Mutating a minibinder against a bacterial CSD domain-containing protein

The target is a CSD domain-containing protein from bacteria.

Target sequence: MTTGIVKFFNRTKNFGFITPDNGEKDVFVHGTNVIGESIADGDTVTFDVGEGRKGLEAKDVTKTGSAAVAAE

Starting binder sequence: SRFARELNRLFDELDEEAAFAVFRLWTNIAEDYEAIYARIMAESNLSESQRRIITRIYRLIVRDYLERERRRNQ

Co-folded model of the target and the binder:
């Protein structure tokens, strides 16, 4: 389980990228891997990293906070 | 953020194949992103409008990457 911030999420294409809190590179997320509430730009999330069709992608992505809390 | 809003606007205009190409570029941004971009632009199946959109997204992604690299190397 990893935590991060949704860098960008496009609802029309149903995908985006998460910037992990641990300094690792941005990770692809498909909306079908989001559990529960939908995610949006700047949301905080928890997720696991797994193998996807084109490399690593986020799995079991769960929103933990909204965009308004991203930075001090 | 302005970055995310502009990217969303641009991605809304891409077809699925073009969006997938940009996803591949973004995933591999730390590698030879110029070569990846050139390979995408060489594709015969992309319309001129799709190519222009990809170029705008590429510039945003690369600028963001280089800014983060600059801060990390200071």
């Amino acid at each position: 389980m990893t935590t991060g911030i949704v860098k960008f999420f496009n609802r029309t294409k149903n995908f985006g990228f998460i910037t992990p809190d641990n300094g690792e590179k941005d990770v692809f997320v498909h909306g079908t891997n989001v559990i529960g509430e939908s995610i949006a730009d700047g949301d905080t999330v928890t997720f696991d990293v797994g193998e996807g069709r084109k490399g690593l992608e986020a799995k079991d992505v769960t929103k933990t906070g909204s965009a308004a809390v991203a930075a001090e | 953020s302005r970055f995310a809003r502009e990217l969303n606007r641009l991605f809304d205009e891409l077809d699925e194949e073009a969006a997938f190409a940009v996803f591949r570029l973004w995933t591999n941004i730390a590698e030879d992103y110029e070569a990846i971009y050139a390979r995408i632009m060489a594709e015969s199946n992309l319309s001129e409008s799709q190519r222009r959109i990809i170029t705008r997204i590429y510039r945003l992604i690369v600028r963001d990457y280089l800014e983060r690299e600059r801060r990390r190397n200071q």

Nothing here is measured in a lab: the structures and the effect of every mutation are computer predictions.

Q: What does F11→E do in the binder's first helix?

A: It underperforms by far in silico against the reference, meaning the best design so far, here the starting one. Binder F11 rests on target F8 and F15, and its backbone hydrogen-bonds to target K13. With glutamate, no reliable binding arrangement is predicted, probably because a charge suits this aromatic surface poorly. F11 stays.

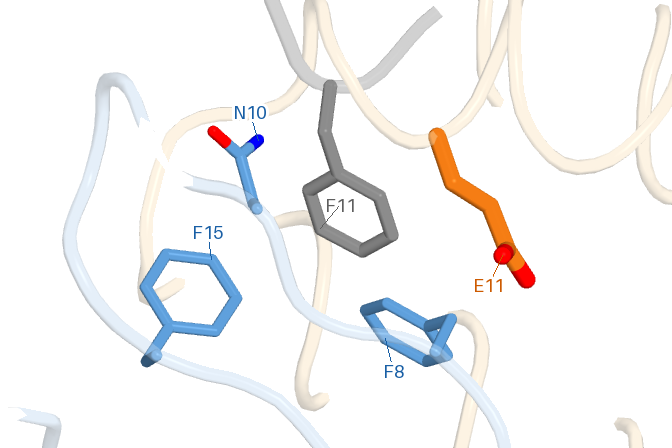
F11→E beside target F8, N10 and F15, with the old side chain gray, the new one orange and target residues blue. Here and below, any dashes link polar atoms that lie close in one sampled model; some don't hold up in repeat predictions, and the text doesn't count them.

Q: How does F20→E + R68→E fare, in helices 2 and 4?

A: It comes out level with the reference and is not kept. Binder E20 lies against target K54, as F20 does, and adds a salt bridge. Replacing binder R68 removes a repulsion with target K7 but also a salt bridge to target D26, and binder N8 loses its hydrogen bond to the backbone of target F9. The gains and losses may cancel.

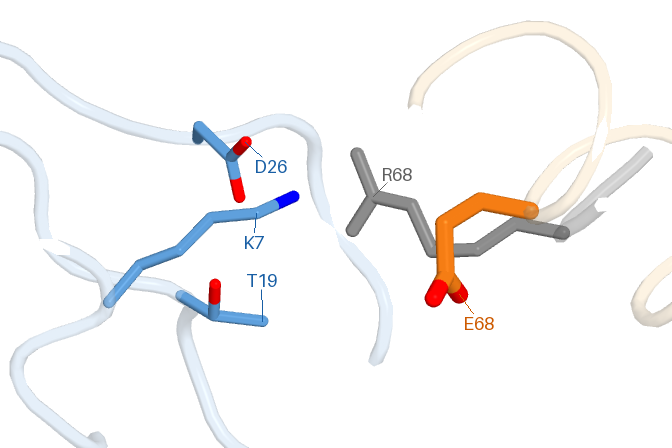
R68→E with target K7, T19 and D26.

Q: What about F20→Y alone?

A: The computed result is about the same, so F20 remains. Either ring lies against target K54, and the added hydroxyl finds no partner. Binder N8 again loses its bond to the target F9 backbone, at no apparent cost.

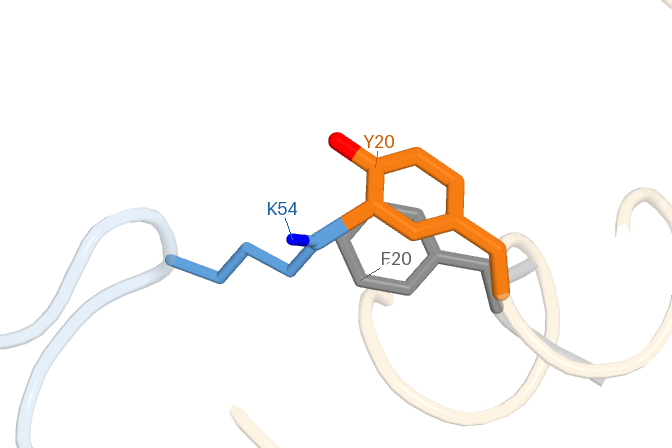
F20→Y next to target K54.

Q: What happens with L7→T in helix 1?

A: It matches the reference in silico and is set aside. Threonine is smaller and more polar than leucine, yet it still touches target F8, perhaps through its methyl group. Binder E16 gains a contact with target K13, without an overall benefit.

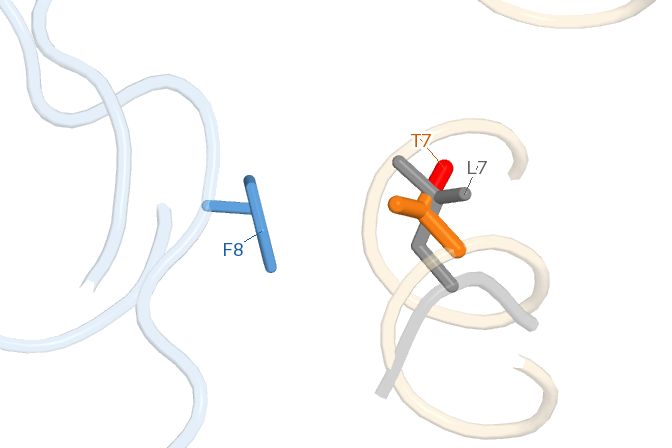
L7→T beside target F8.

Q: How does L7→V compare?

A: This is also a tie, and L7 stays. Valine keeps the nonpolar contact with target F8, although binder N8 slips off that ring. Position 7 appears to tolerate a shorter, branched side chain.

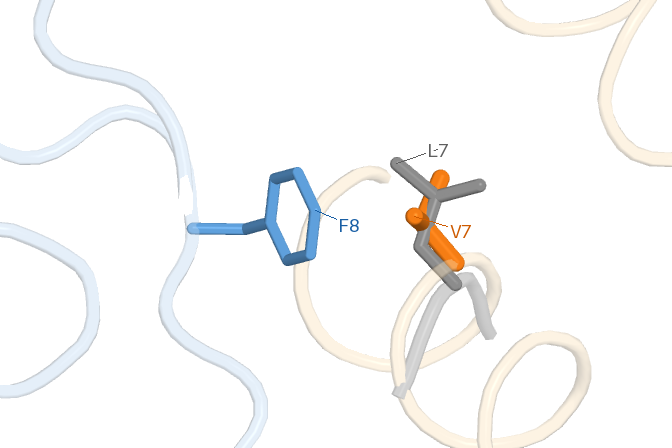
L7→V beside target F8.

Q: What does F3→Y do near the start of helix 1?

A: It makes no appreciable difference in silico and is dropped. Binder F3 leans on target K7, whereas tyrosine has no consistent partner, and binder N8 loses touch with target F8. Neither contact seems decisive.

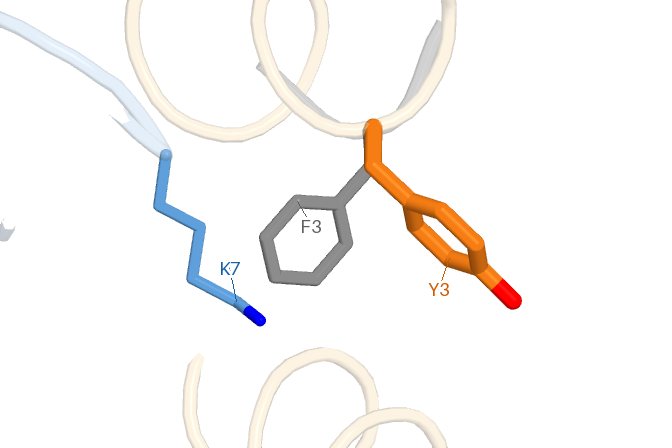
F3→Y with target K7.

Q: What comes of F23→I in helix 2?

A: It outperforms the reference by a wide margin in silico and takes its place. Binder F23 contacts target F17, F28 and K54, and isoleucine keeps all three while adding target F15. Binder R24 also gains a contact with target K54, binder T27 meets target G55, and binder R68 hydrogen-bonds to the backbone of target E24. The compact, branched side chain probably fits among the target's rings better than another ring does, letting the helix settle.

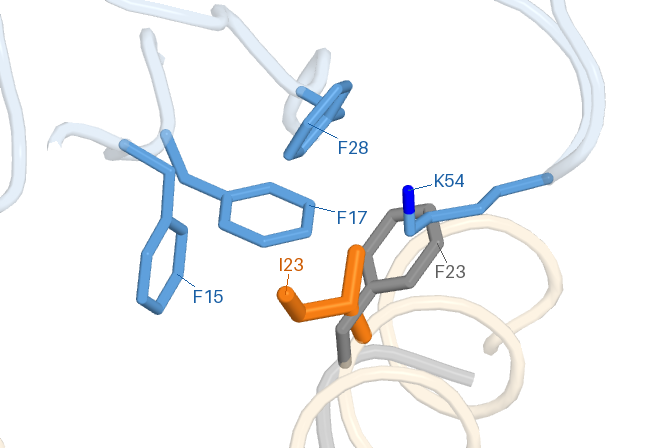
F23→I among target F15, F17, F28 and K54.

Q: How does D12→N fare at the end of helix 1?

A: It runs even with the new reference and is not adopted. Binder D12 hydrogen-bonds to target N10 and T12, while asparagine keeps only the N10 bond. The negative charge and the second bond both look dispensable.

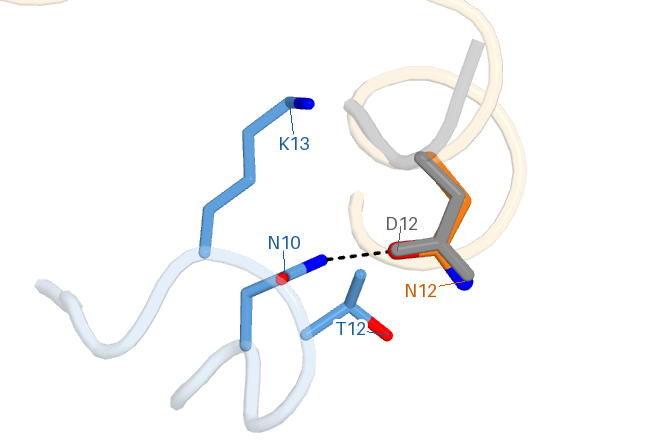
D12→N near target N10, T12 and K13.

Q: What is the effect of the charge reversal R24→E in helix 2?

A: The prediction hardly moves, and R24 is retained. Glutamate preserves the contact with target K54 and adds a salt bridge, but binder I23 loses its own contact with that lysine. An ion pair on a loop may be worth little when water competes for both charges.

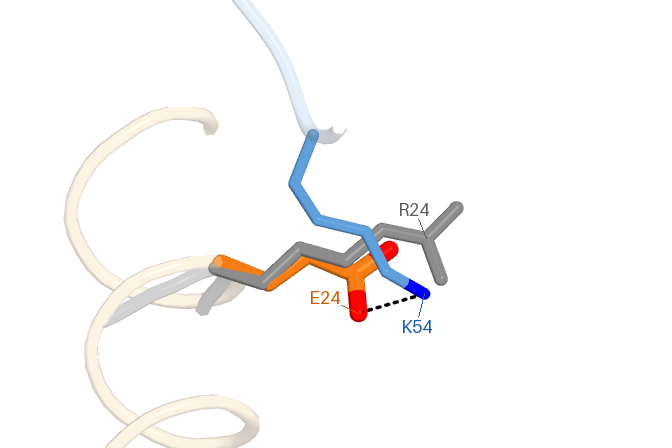
R24→E beside target K54.

Q: What about R72→L in helix 4?

A: It performs like the reference in silico and is left behind. Binder R72 only grazes target G23, and leucine makes no lasting contact. The position is probably too peripheral to matter.

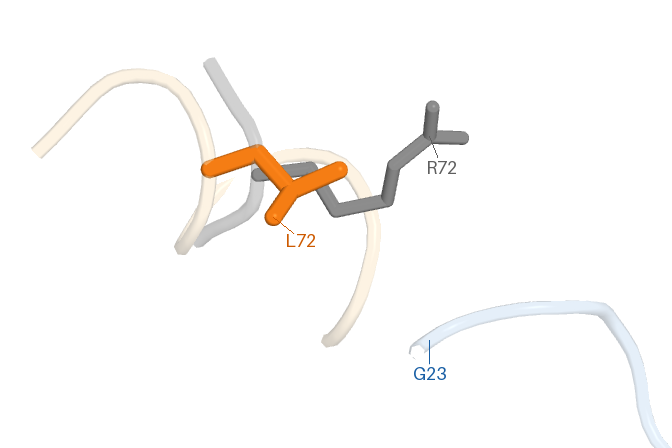
R72→L with target G23.

Q: What happens with I23→M + D64→E, in helices 2 and 4?

A: The pair underperforms heavily in silico and is rejected. Methionine still touches target F15, F17 and F28 but loses target K54. Binder E64, like D64, forms a salt bridge with target K7 and sits near the negative target D26. Binder A4 loses target F8, and binder T27 loses both target G55 and a backbone hydrogen bond to target K25. The longer, flexible methionine may seat helix 2 less well, but this trial cannot separate the two mutations.

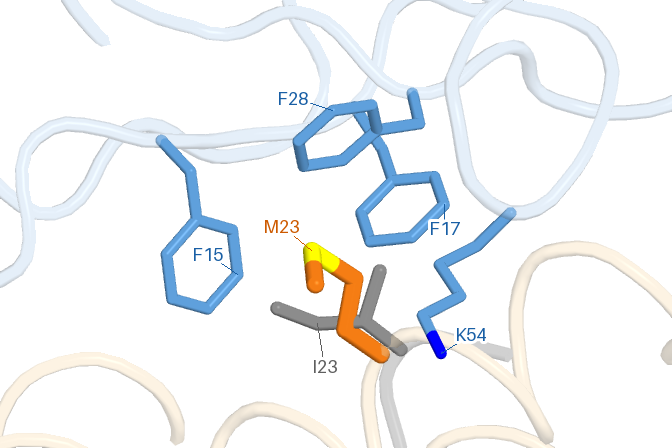
I23→M among target F15, F17, F28 and K54.

Q: How does R24→Q compare?

A: It is on a par with the reference, which stays as it is. Glutamine lies against target K54, as arginine does. Positive, negative and neutral side chains all fare alike here, so charge seems unimportant at binder position 24.

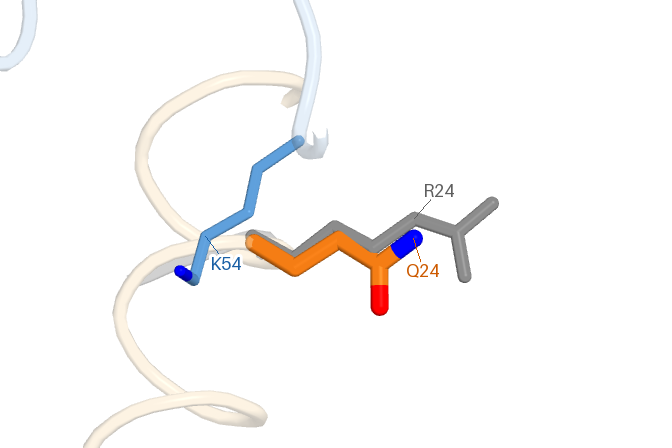
R24→Q beside target K54.

Q: What does W26→D + N28→H do in helix 2?

A: In silico it underperforms severely, and neither mutation is kept. Binder W26 covers target K7, F8 and F17 and hydrogen-bonds to target D26, while binder N28 merely brushes target K54. The mutant has no dependable predicted placement. Trading a large ring for a small acid near the target's own aspartate is a plausible cause, though the histidine may contribute.

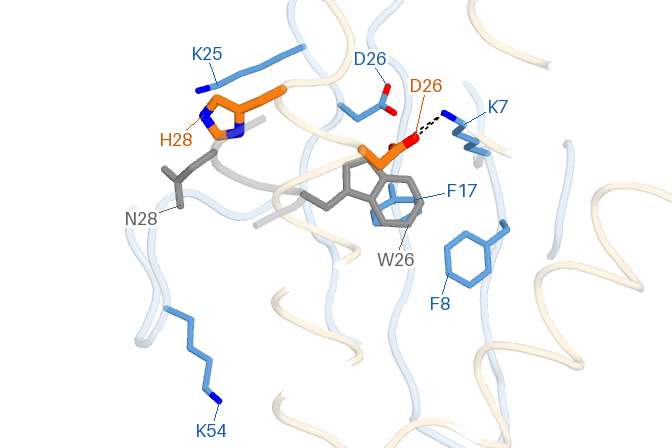
W26→D + N28→H with target K7, F8, F17, K25, D26 and K54.

Q: What does W26→Y do?

A: It outperforms the reference in silico and is carried forward with I23. Tyrosine keeps the contacts with target F8 and F17 and the hydrogen bond to target D26, and now rests against that aspartate instead of target K7. Binder N8 loses target F8, and binder R68 loses its bond to the target E24 backbone. The smaller ring may place its hydrogen-bond donor more comfortably, but the contacts do not clearly explain the gain.

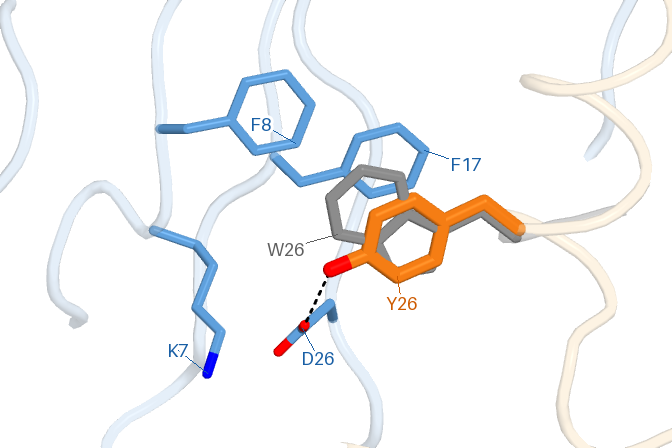
W26→Y with target K7, F8, F17 and D26.

Q: What comes of T27→Q + D32→G, in helix 2 and the following loop?

A: The computed outcome is a draw, and both are dropped. Glutamine trades threonine's contact with target G55 for target F17 and F28, keeping the backbone hydrogen bond to target K25. Binder position 32 has no regular partner in either form. Binder N8 gains a hydrogen bond to target D41 while binder I23 loses target K54, so the changes may offset each other.

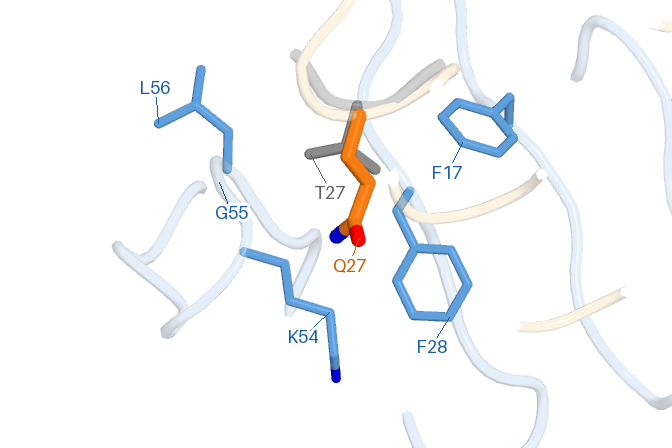
T27→Q near target F17, F28, K54, G55 and L56.

Q: How does Y26→W + T27→R fare?

A: It underperforms in silico, so Y26 and T27 remain. Arginine leaves target G55's side but reaches target F17, F28 and K54, hydrogen-bonds to the backbone of target G55 and L56, and forms a salt bridge with target E57. Tryptophan touches target F8 and F17 but lacks the bond to target D26. Binder A4, N8 and I23 also lose contacts with target F8, the N10 backbone and K54, respectively. Since tyrosine beats tryptophan on its own, the reversal probably explains at least part of the decline.

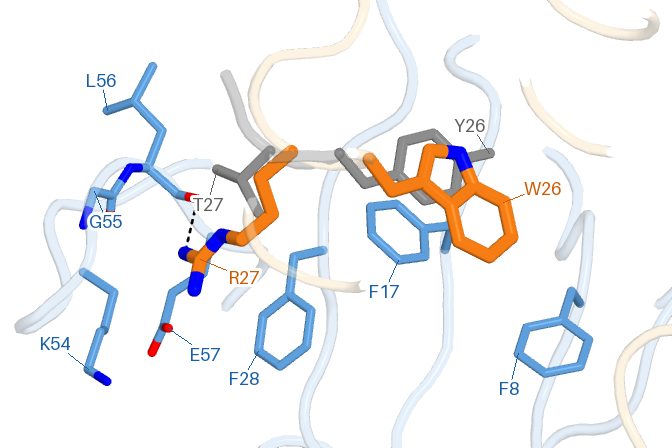
Y26→W + T27→R with target F8, F17, F28 and K54 through E57.

Q: What happens with L7→I + D12→N in helix 1?

A: Together they outperform the reference in silico, and both are carried forward. Isoleucine sits on target F8, as leucine does, and asparagine bonds to target N10 but not T12. Binder F3 now reaches target F8 and binder N28 hydrogen-bonds to the target K54 backbone, while binder F11 loses its backbone bond to target K13. D12→N alone is neutral on an earlier reference, which hints at isoleucine or the combination, but no trial isolates L7→I.

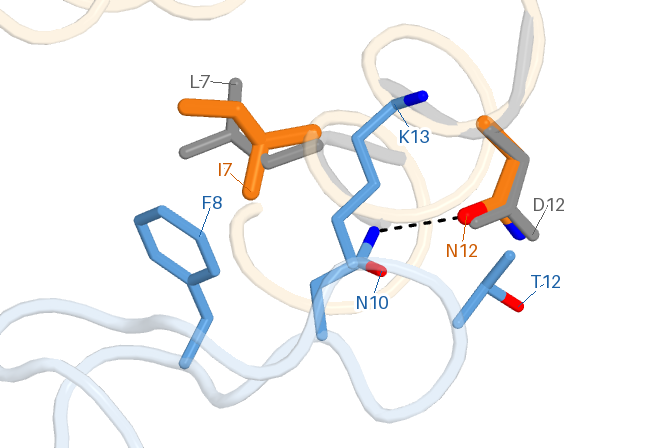
L7→I + D12→N with target F8, N10, T12 and K13.

Q: What is the effect of T27→R + Q50→T, in helices 2 and 4?

A: It ties with the reference in silico and is not kept. Where threonine touches only target G55, arginine again spans target F17, F28 and K54 through E57, and its backbone bonds to target K25. Binder position 50 makes no persistent contact either way. Binder N8 gains a bond to target D41, but binder I23, R24 and N28 all lose target K54. Arginine seems to displace existing interactions about as much as it adds new ones.

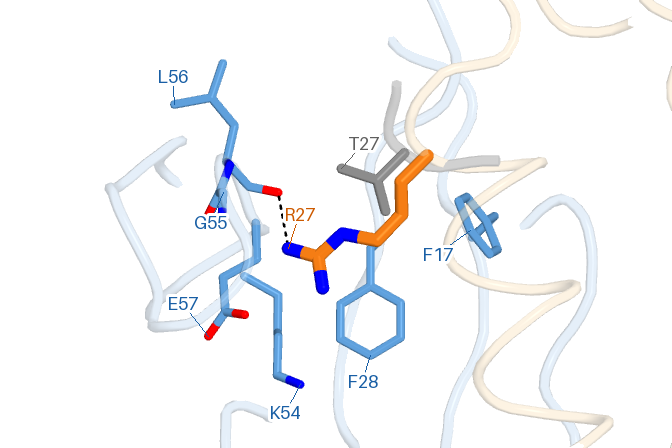
T27→R with target F17, F28 and K54 through E57.

The best design overall carries L7→I + D12→N + F23→I + W26→Y. It far outperforms the starting design in silico, and its interface is predicted with confidence.

Final binder sequence: SRFAREINRLFNELDEEAAFAVIRLYTNIAEDYEAIYARIMAESNLSESQRRIITRIYRLIVRDYLERERRRNQ

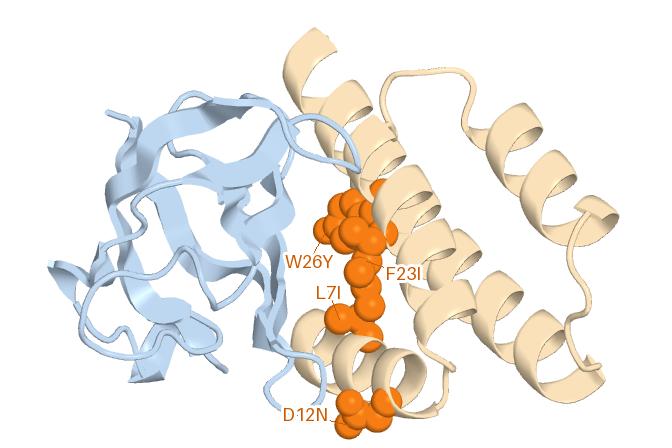
The final complex, with the target pale blue, the binder pale orange and side chains that differ from the start as orange spheres.

Q: What does this target want from a binder?

A: The predictions favor nonpolar cover for the aromatic patch on the target's strands, made of F8, F15, F17 and F28. On the binder, that means phenylalanine at 11, a compact, branched isoleucine at 23, and a ring at 26 that also hydrogen-bonds to target D26, with tyrosine preferred over tryptophan. Binder position 7 accepts several branched side chains against target F8 and is isoleucine in the best design. Around this core, the amides of binder N8 and N12 hydrogen-bond to target N10, while binder D64 and R68 pair with target K7 and D26.

The predictions argue against an acid at binder position 11. They also caution against an acid at 26 or methionine at 23, though each is seen only alongside a second mutation. Extra salt bridges to target K54 and longer side chains at binder position 27 bring no evident gain. Predicted binding appears to depend more on a close fit to the aromatic patch than on added contacts around its edge.